A binder for this site on the DUF1353 domain-containing protein has to satisfy two kinds of chemistry at once. The target's Trp4, Tyr6, Leu7 and Trp28 offer nonpolar surface, while its Asp68, Gln72 and Arg132 need polar partners to replace any water they lose. The binder here is a nanobody, numbered sequentially along its chain rather than by an antibody scheme. All structures and binding changes described are a computational model's predictions, not observations.

Target sequence: MATWKYLLDGDLEHWIADEAAPRFSNPWLMIERDGDGTRIRVRAGYAWDGCTGAPDLPGTRQASCLHDAVYQFAEAIGAASGWSVRAVLRWGDQLFRERMQADGAARPVVWLYFLAVRLFGYAFHAAVRRLRAWRNR

Starting nanobody: QVQLQESGGGLVQAGGSLRLSCAASGITISGNLLAWYRQTPGKQRERIAIIANPGNTWYVDSVKGRFTISRDDAKNTMYLQMNSLIPEDTAVYYCNLIRKGIGSMDHFWGRGTQVTVSS

This is the structural model for those sequences.
């Protein structure tokens, strides 16, 4: 069953006041310098399921889109930017927290969801990669 | 072997309609995202429509209200209904199956079908 909760209706943009970011561009995701900071854009039509394994509480939906896109392309981002995949995923987790804060998510939600992705995000990503490699044997 | 085959293209007068079909073999469309792209000479392919589920669709502004993407998972086929065609819609239309996984996104493409809208 193909049940994607969301499709972006327009480009989703987020700017952060930090130049330390993995630069990347493909038809779905752009991470580029913009002034004294970094602009992240996820293109219209991108599909994702919200906060996997957790409720879609107020202020979390757009943050989960940014997070999903970084995780989706984490290996390609690492290859293009020279960052390790682990560093890319960590950066994505911080981006997730920052966007939830900017969107006014309740502080306990921000910390709970951020802690969850910090504890489980890499292990889930690594496990899916191992499963893919095993099935391709 | 995954194959996508478009059909239904051709020449049509402005104001007319066409229905494009895309039949998939070697992969089920169920569980996957489906899209239509179009390309005019000298330009990059443009994503014009995506369908995730029935009722969960996106369209580029230039076709919104005129084009309708749909899917029939039982027939392993997707469609693009194109109404009120204008000469600017003249392009090669490609169907696209997107298998989105964690850490991967595989695109499968059709060969394309020409749509020509005469004024």
């Amino acid at each position: 069953m193909a049940t994607w909760k969301y499709l972006l209706d327009g480009d989703l943009e987020h700017w952060i006041a930090d130049e330390a970011a993995p630069r990347f561009s493909n038809p779905w995701l752009m991470i580029e310098r913009d002034g004294d900071g970094t602009r992240i854009r996820v293109r219209a039509g991108y599909a994702w399921d919200g906060c996997t394994g957790a409720p879609d509480l107020p202020g979390t939906r757009q943050a989960s889109c940014l997070h999903d896109a970084v995780y989706q392309f984490a290996e390609a981002i690492g290859a293009a930017s020279g960052w390790s995949v682990r560093a890319v995923l960590r950066w994505g987790d911080q981006l997730f927290r920052e966007r939830m804060q900017a969107d006014g998510a309740a502080r306990p939600v921000v910390w709970l969801y951020f802690l969850a992705v910090r504890l489980f995000g890499y292990a889930f990503h690594a496990a899916v990669r191992r499963l893919r490699a095993w099935r391709n044997r | 072997q995954v194959q996508l085959q478009e059909s239904g293209g051709g020449l049509v007068q402005a104001g007319g309609s066409l229905r494009l079909s895309c039949a998939a073999s070697g992969i089920t469309i169920s569980g996957n995202l489906l899209a239509w792209y179009r390309q005019t000479p000298g330009k990059q392919r443009e994503r014009i429509a995506i369908i995730a589920n029935p009722g969960n669709t996106w369209y580029v502004d230039s076709v919104k209200g005129r084009f309708t993407i749909s899917r029939d998972d039982a027939k392993n086929t997707m469609y693009l209904q194109m109404n009120s065609l204008i000469p600017e819609d003249t392009a090669v239309y490609y169907c696209n199956l997107i298998r989105k996984g964690i850490g991967s996104m595989d695109h499968f493409w059709g060969r394309g079908t020409q749509v020509t809208v005469s004024s």

At the start, the binder's CDR2 lies along target residues Thr3 to Asp9. In CDR3, Lys100 forms a salt bridge with target Asp68, and Met105 touches target Trp28, Gln72 and Phe73. Each design is compared with the parent sequence, the best one found up to that point.

Following Leu33Val, the binder is predicted to hold the target about as tightly as the parent sequence. This CDR1 leucine rests against target Trp4 and Ala47, which the shorter valine only grazes. New hydrogen bonds from CDR2 to the target backbone may offset the lost packing. The parent keeps leucine.

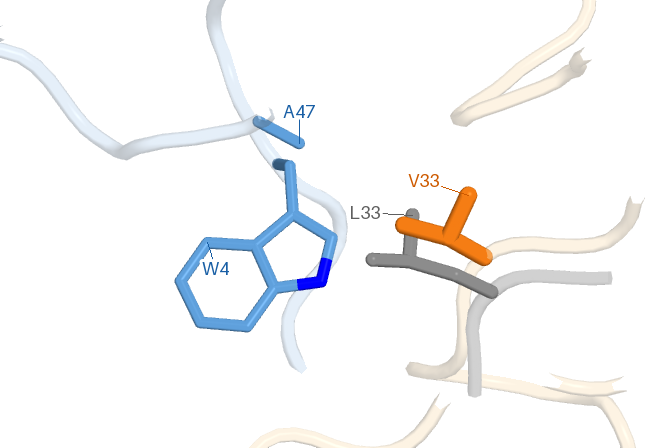
Leu33Val beside target Trp4 and Ala47, with the old side chain gray, the new one orange and target residues blue. Here and below, any dashes link polar atoms that lie close in one sampled model; the text follows the consensus of the predictions, so the two can differ.

Predicted binding after Thr57Ala remains comparable. Either side chain at this CDR2 position only brushes target Leu7, so the threonine hydroxyl seems to contribute little. The substitution is not kept.

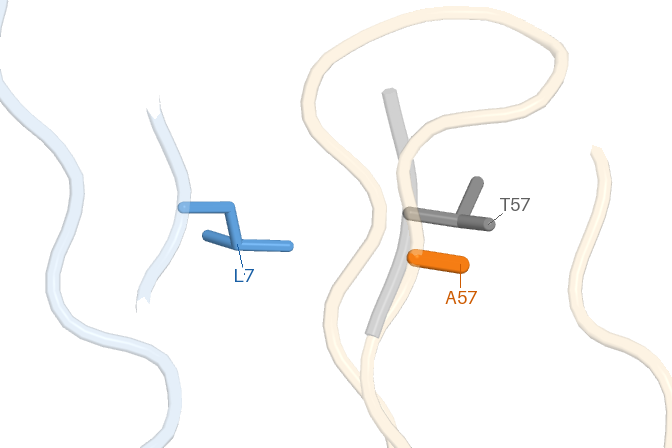
Thr57Ala near target Leu7.

The Ser104Tyr variant is predicted to bind better. Both residues at this CDR3 position hydrogen-bond to target Gln72 through their backbone and lie against target Arg132. The contact partners therefore do not explain the gain, but an aromatic ring can plausibly cover more of an arginine than serine can. This design becomes the parent sequence.

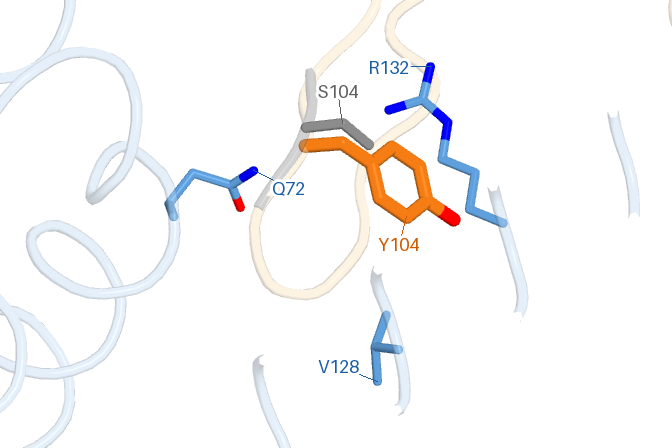
Ser104Tyr with target Gln72, Val128 and Arg132.

Asn56Leu is expected to raise affinity for the target. The CDR2 asparagine touches target Leu7 and hydrogen-bonds to the backbone of target Trp4. Leucine gives up that bond but packs against Trp4, Tyr6 and Leu7 together. Burying this nonpolar patch appears to be worth more than a hydrogen bond that water could also supply. Leu56 is carried forward.

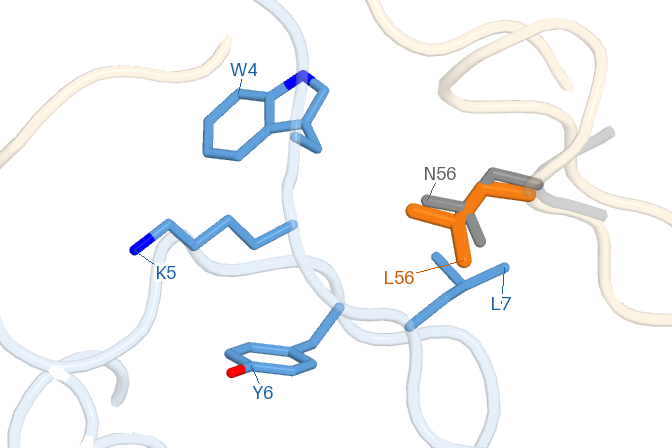
Asn56Leu with target Trp4, Lys5, Tyr6 and Leu7.

With Ile50Arg/Asn53Asp/Tyr104Phe, the binder is predicted to bind far less tightly, and the model cannot place it reliably on the target. In the parent, CDR2 Ile50 sits against target Leu7, Trp28 and Gly45, and its neighbor Asn53 hydrogen-bonds to the target's Trp4 backbone. Putting charges at these close contacts could be costly, although three simultaneous substitutions leave the cause open. The parent stands.

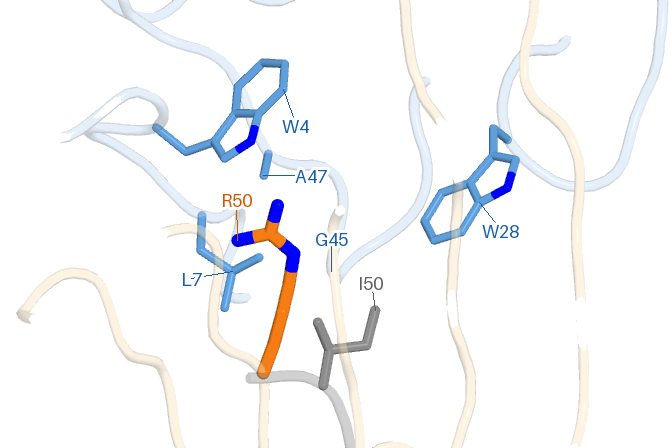
Ile50Arg with target Trp4, Leu7, Trp28, Gly45 and Ala47.

Modelled binding deteriorates after Ser30Asn/Arg99Tyr/Gly103Asn. Position 30 in CDR1 only skims the target's N terminus, and neither residue at CDR3 position 99 makes a lasting contact. Asn103 reaches target Glu75, whereas the glycine lightly touches target Tyr71, Gln72 and His125. Binder Ile50 also loses target Leu7. These small changes point to no single cause, and the design is dropped.

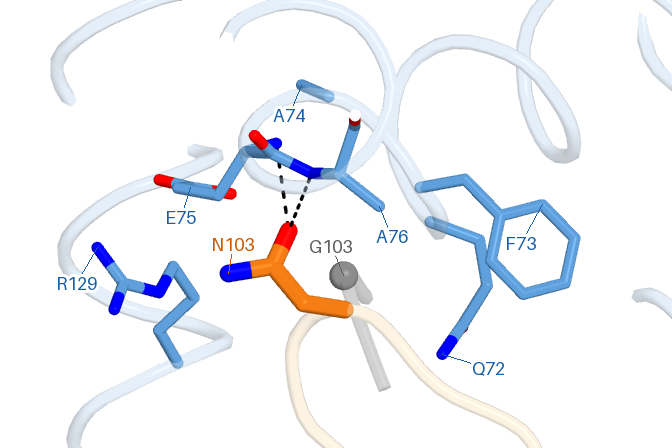
Gly103Asn near target Gln72, Phe73 and Glu75, with the old binder laid onto the new pose.

The Ile50Val variant binds about as well in the model. Valine still meets target Leu7 and Gly45 but no longer reaches target Trp28, while binder Arg47 gains a hydrogen bond to the backbone of target Pro27. A smaller nonpolar side chain seems adequate here, and the parent retains isoleucine.

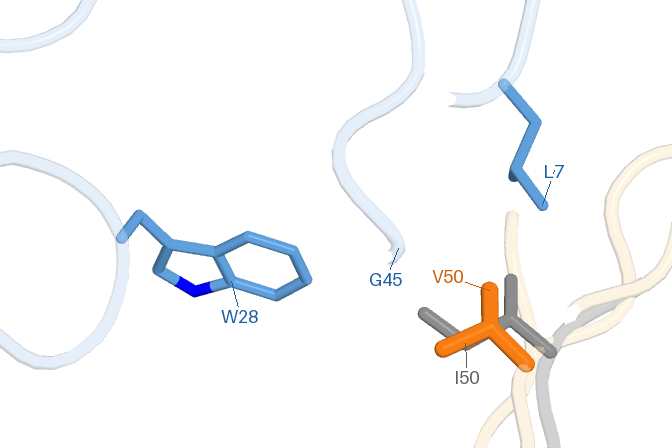
Ile50Val with target Leu7, Trp28 and Gly45.

Leu56Ile is expected to lower affinity. Of leucine's partners on the target, isoleucine keeps Leu7 and loses Trp4 and Tyr6. The two side chains are isomers, but isoleucine branches closer to the backbone, which probably keeps it from spreading over the aromatic residues. Shape appears to matter as well as hydrophobicity, and leucine stays.

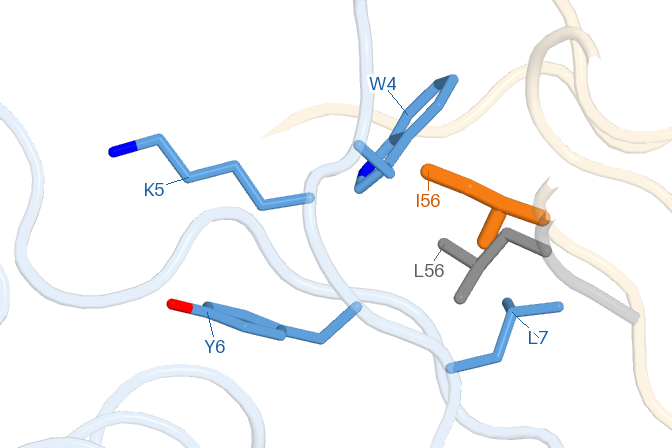
Leu56Ile with target Trp4, Lys5, Tyr6 and Leu7.

Following Thr57Ser/Met105Phe/His107Glu, the binder is predicted to bind more tightly. Ser57 is as marginal a contact as threonine. Phe105 takes over methionine's place against target Trp28, Gln72 and Phe73, while Glu107 largely gives up histidine's contact with Trp28. A rigid ring may suit those aromatic neighbors better than a flexible methionine, but the gain cannot be assigned to one substitution. All three enter the parent sequence.

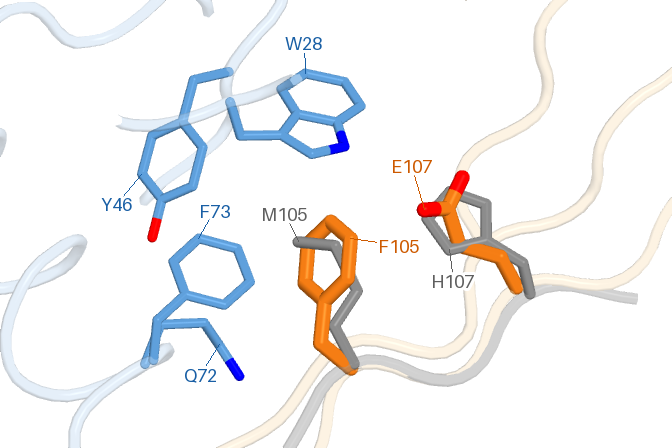
Met105Phe/His107Glu with target Trp28, Tyr46, Gln72 and Phe73.

Computed binding after Arg99Lys is essentially unchanged. The binder's arginine lies near target Arg132, a potentially repulsive pairing, and lysine has no persistent target contact. Any relief may be balanced by the loss of a hydrogen bond between the binder's Gly103 backbone and that same Arg132. The parent keeps arginine.

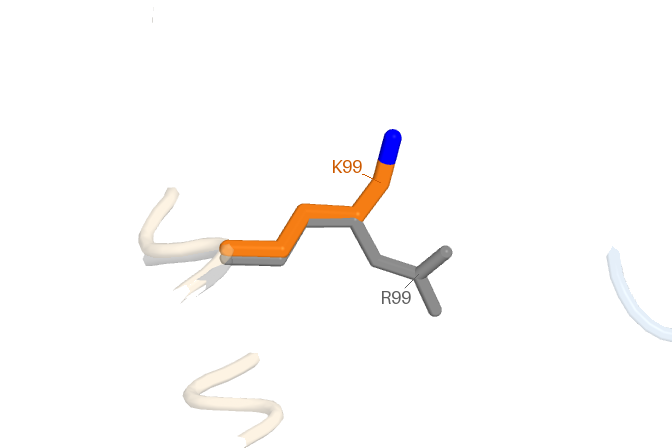
Arg99Lys, with no target residue close enough to be drawn.

The Ile102Leu variant is predicted to bind about equally well. Both isomers at this CDR3 position rest on Phe124 and Val128 in a target helix. This patch seems less particular about branching than the one facing binder position 56. Isoleucine is retained.

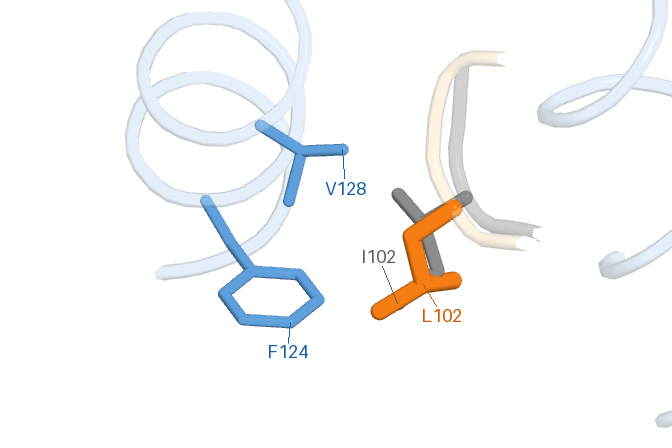
Ile102Leu against target Phe124 and Val128.

Gly31Arg/Asn53Tyr/Phe105Met is expected to weaken binding. Arg31 in CDR1, like glycine, makes only glancing contact with the start of the target chain, and Met105 has the same partners as phenylalanine. Tyr53 still touches target Thr3 but loses both asparagine's packing on target Trp4 and its hydrogen bond to that residue's backbone. This is the most visible loss, though the other substitutions may share the cost. None is kept.

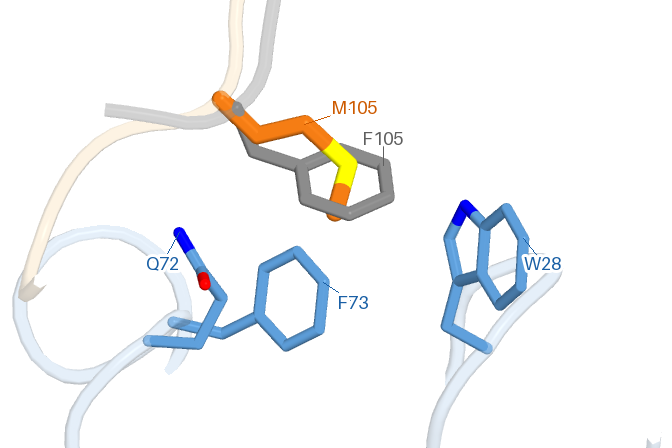
Phe105Met with target Trp28, Gln72 and Phe73.

After Leu56Asn/Phe105Lys/Glu107Asp, the binder is predicted to bind far less tightly, and its pose shifts. Lys105 leaves target Trp28 and Phe73 for target Trp4, Tyr46 and Asp68, the site that binder Lys100 occupies in the parent. Asn56 keeps only target Leu7, Asp107 has no stable partner, and binder Ala52 and Asn53 loosen their hold on Trp4. The new salt bridge from Lys105 to Asp68 apparently cannot repay so much lost packing. The parent is unchanged.

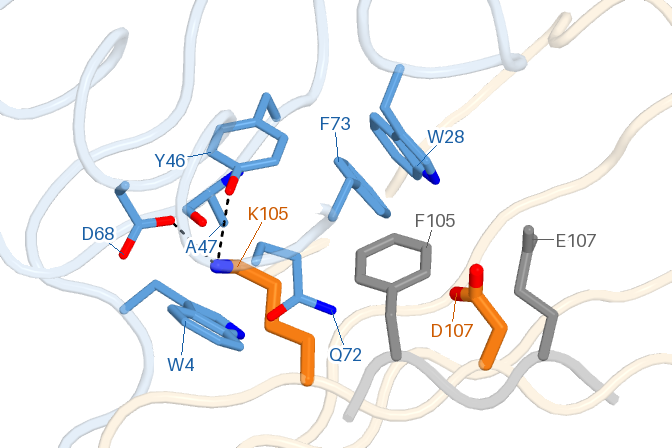
Phe105Lys/Glu107Asp with target Trp4, Trp28, Tyr46, Asp68, Gln72 and Phe73.

Predicted binding declines after Leu56Asn/Ser57Thr/Phe105Gln. Asn56 recovers its hydrogen bond to the target's Trp4 backbone but gives up packing on Trp4 and Tyr6, and position 57 stays peripheral. Gln105 touches target Gln72 and Phe73 without reaching Trp28. Reduced nonpolar contact at positions 56 and 105 is a likely explanation, despite new hydrogen bonds elsewhere. This design is set aside.

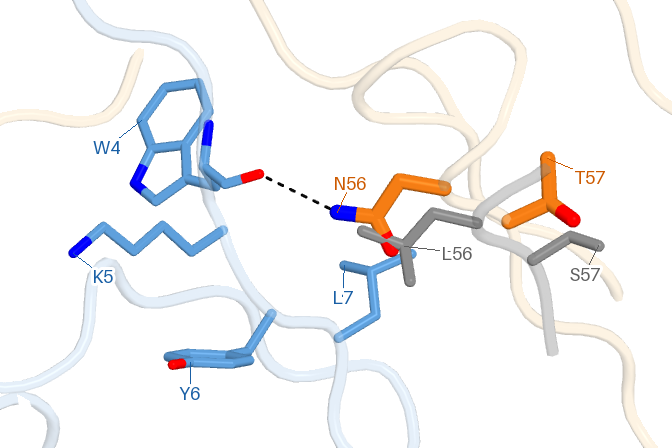
Leu56Asn/Ser57Thr with target Trp4, Lys5, Tyr6 and Leu7.

The Tyr104Phe variant is computed to bind about as well as the parent sequence. Phenylalanine preserves both the backbone hydrogen bond to target Gln72 and the packing on target Arg132. This suggests that the advantage over serine comes from the ring, with little owed to the hydroxyl. It also makes this substitution an unlikely cause of the loss with Ile50Arg/Asn53Asp/Tyr104Phe. Tyrosine remains.

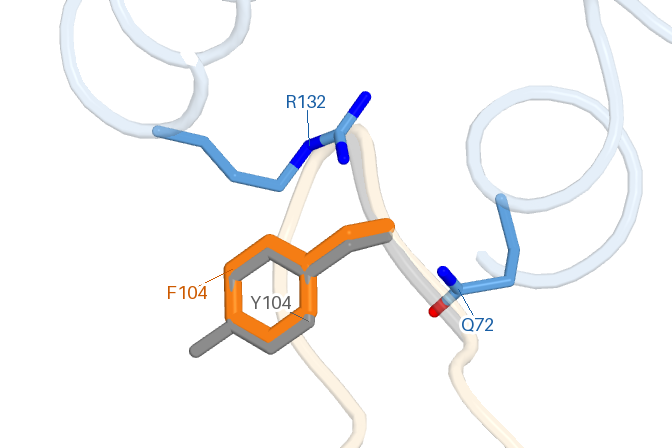
Tyr104Phe with target Gln72 and Arg132.

Ile50Asp is expected to lower affinity sharply, and no dependable pose is found. In the current parent, isoleucine packs against target Leu7 and Gly45, where a carboxylate would have to shed water with no positive partner. Since valine is tolerated, charge is a more likely problem than size, which also fits the earlier design containing Arg50. Isoleucine stays.

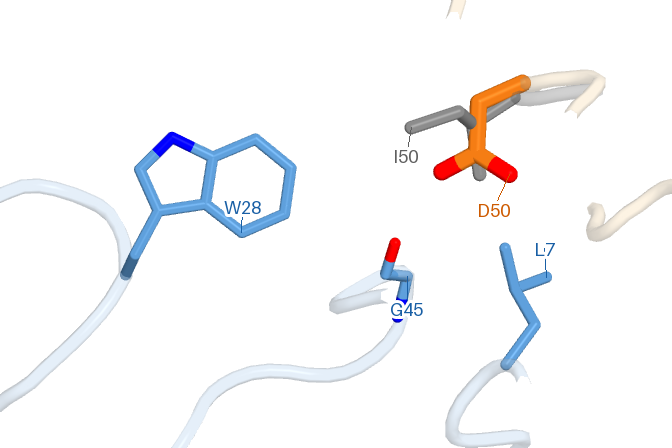
Ile50Asp near target Leu7, Trp28 and Gly45, with the variant laid onto the earlier design's pose.

Following Phe105Thr, the binder is predicted to bind much less tightly. Threonine hydrogen-bonds to target Gln72 but loses phenylalanine's packing on target Trp28, Gln72 and Phe73. The hydrogen bonds from binder Lys100 to target Gln72 and from binder Gly103 to target Arg132 also disappear. This single substitution suggests that a large nonpolar residue at 105 both covers the aromatic patch and steadies the surrounding loop. Phenylalanine is kept.

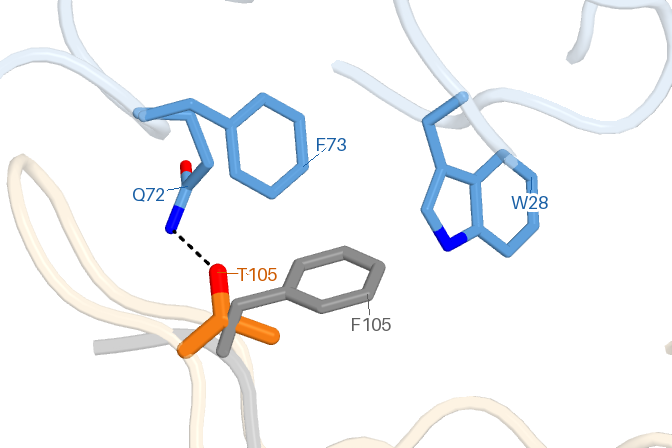
Phe105Thr with target Trp28, Gln72 and Phe73.

Modelled binding after Gly103Tyr stays comparable. Tyrosine keeps glycine's backbone hydrogen bond to target Arg132, packs against target Tyr71, Phe124, His125 and Val128, and hydrogen-bonds to the backbone of target Gly121 and His125. Binder Ile102 loses Val128, however, and the loop may pay a conformational price for replacing glycine. Added contacts need not bring a net gain, and the parent keeps Gly103.

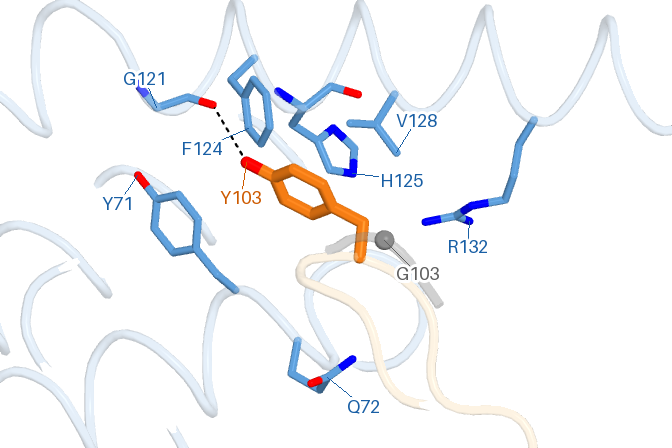
Gly103Tyr with target Tyr71, Gly121, Phe124, His125, Val128 and Arg132.

The best design overall carries Asn56Leu/Thr57Ser/Ser104Tyr/Met105Phe/His107Glu. It is predicted to bind far better than the starting nanobody, and its interface is modelled with confidence.

Final nanobody: QVQLQESGGGLVQAGGSLRLSCAASGITISGNLLAWYRQTPGKQRERIAIIANPGLSWYVDSVKGRFTISRDDAKNTMYLQMNSLIPEDTAVYYCNLIRKGIGYFDEFWGRGTQVTVSS

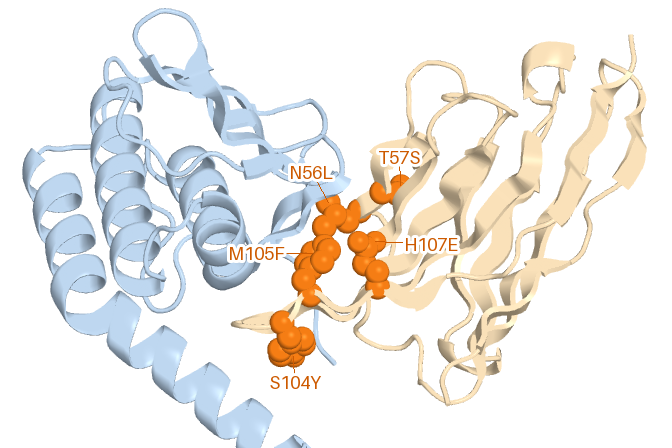
The final complex, with the target pale blue, the binder pale orange and side chains that differ from the start as orange spheres.

The predictions favor a binder that covers this target's nonpolar patches with well-fitted side chains. In CDR2, that means leucine at 56 to span target Trp4, Tyr6 and Leu7, and isoleucine or valine at 50 against target Leu7 and Gly45. In CDR3, it means an aromatic ring at 104 against target Arg132, and a large nonpolar residue at 105, phenylalanine in the best design, against target Trp28 and Phe73. Either isoleucine or leucine at 102 serves for target Phe124 and Val128.

Polar contacts complete the modelled interface. Binder Lys100 pairs with target Asp68, binder Asp106 pairs with target Arg132, the CDR3 backbone bonds to target Gln72, and binder Arg47, Asn53 and Trp58 bond to the target backbone. None of these side chains is varied alone, so preserving them is a cautious choice. Binder positions 33, 57, 99 and 103 tolerate the single substitutions tried. The predictions argue against charge at 50, isoleucine or asparagine at 56, and small or polar residues at 105, even when these offer a new hydrogen bond or salt bridge.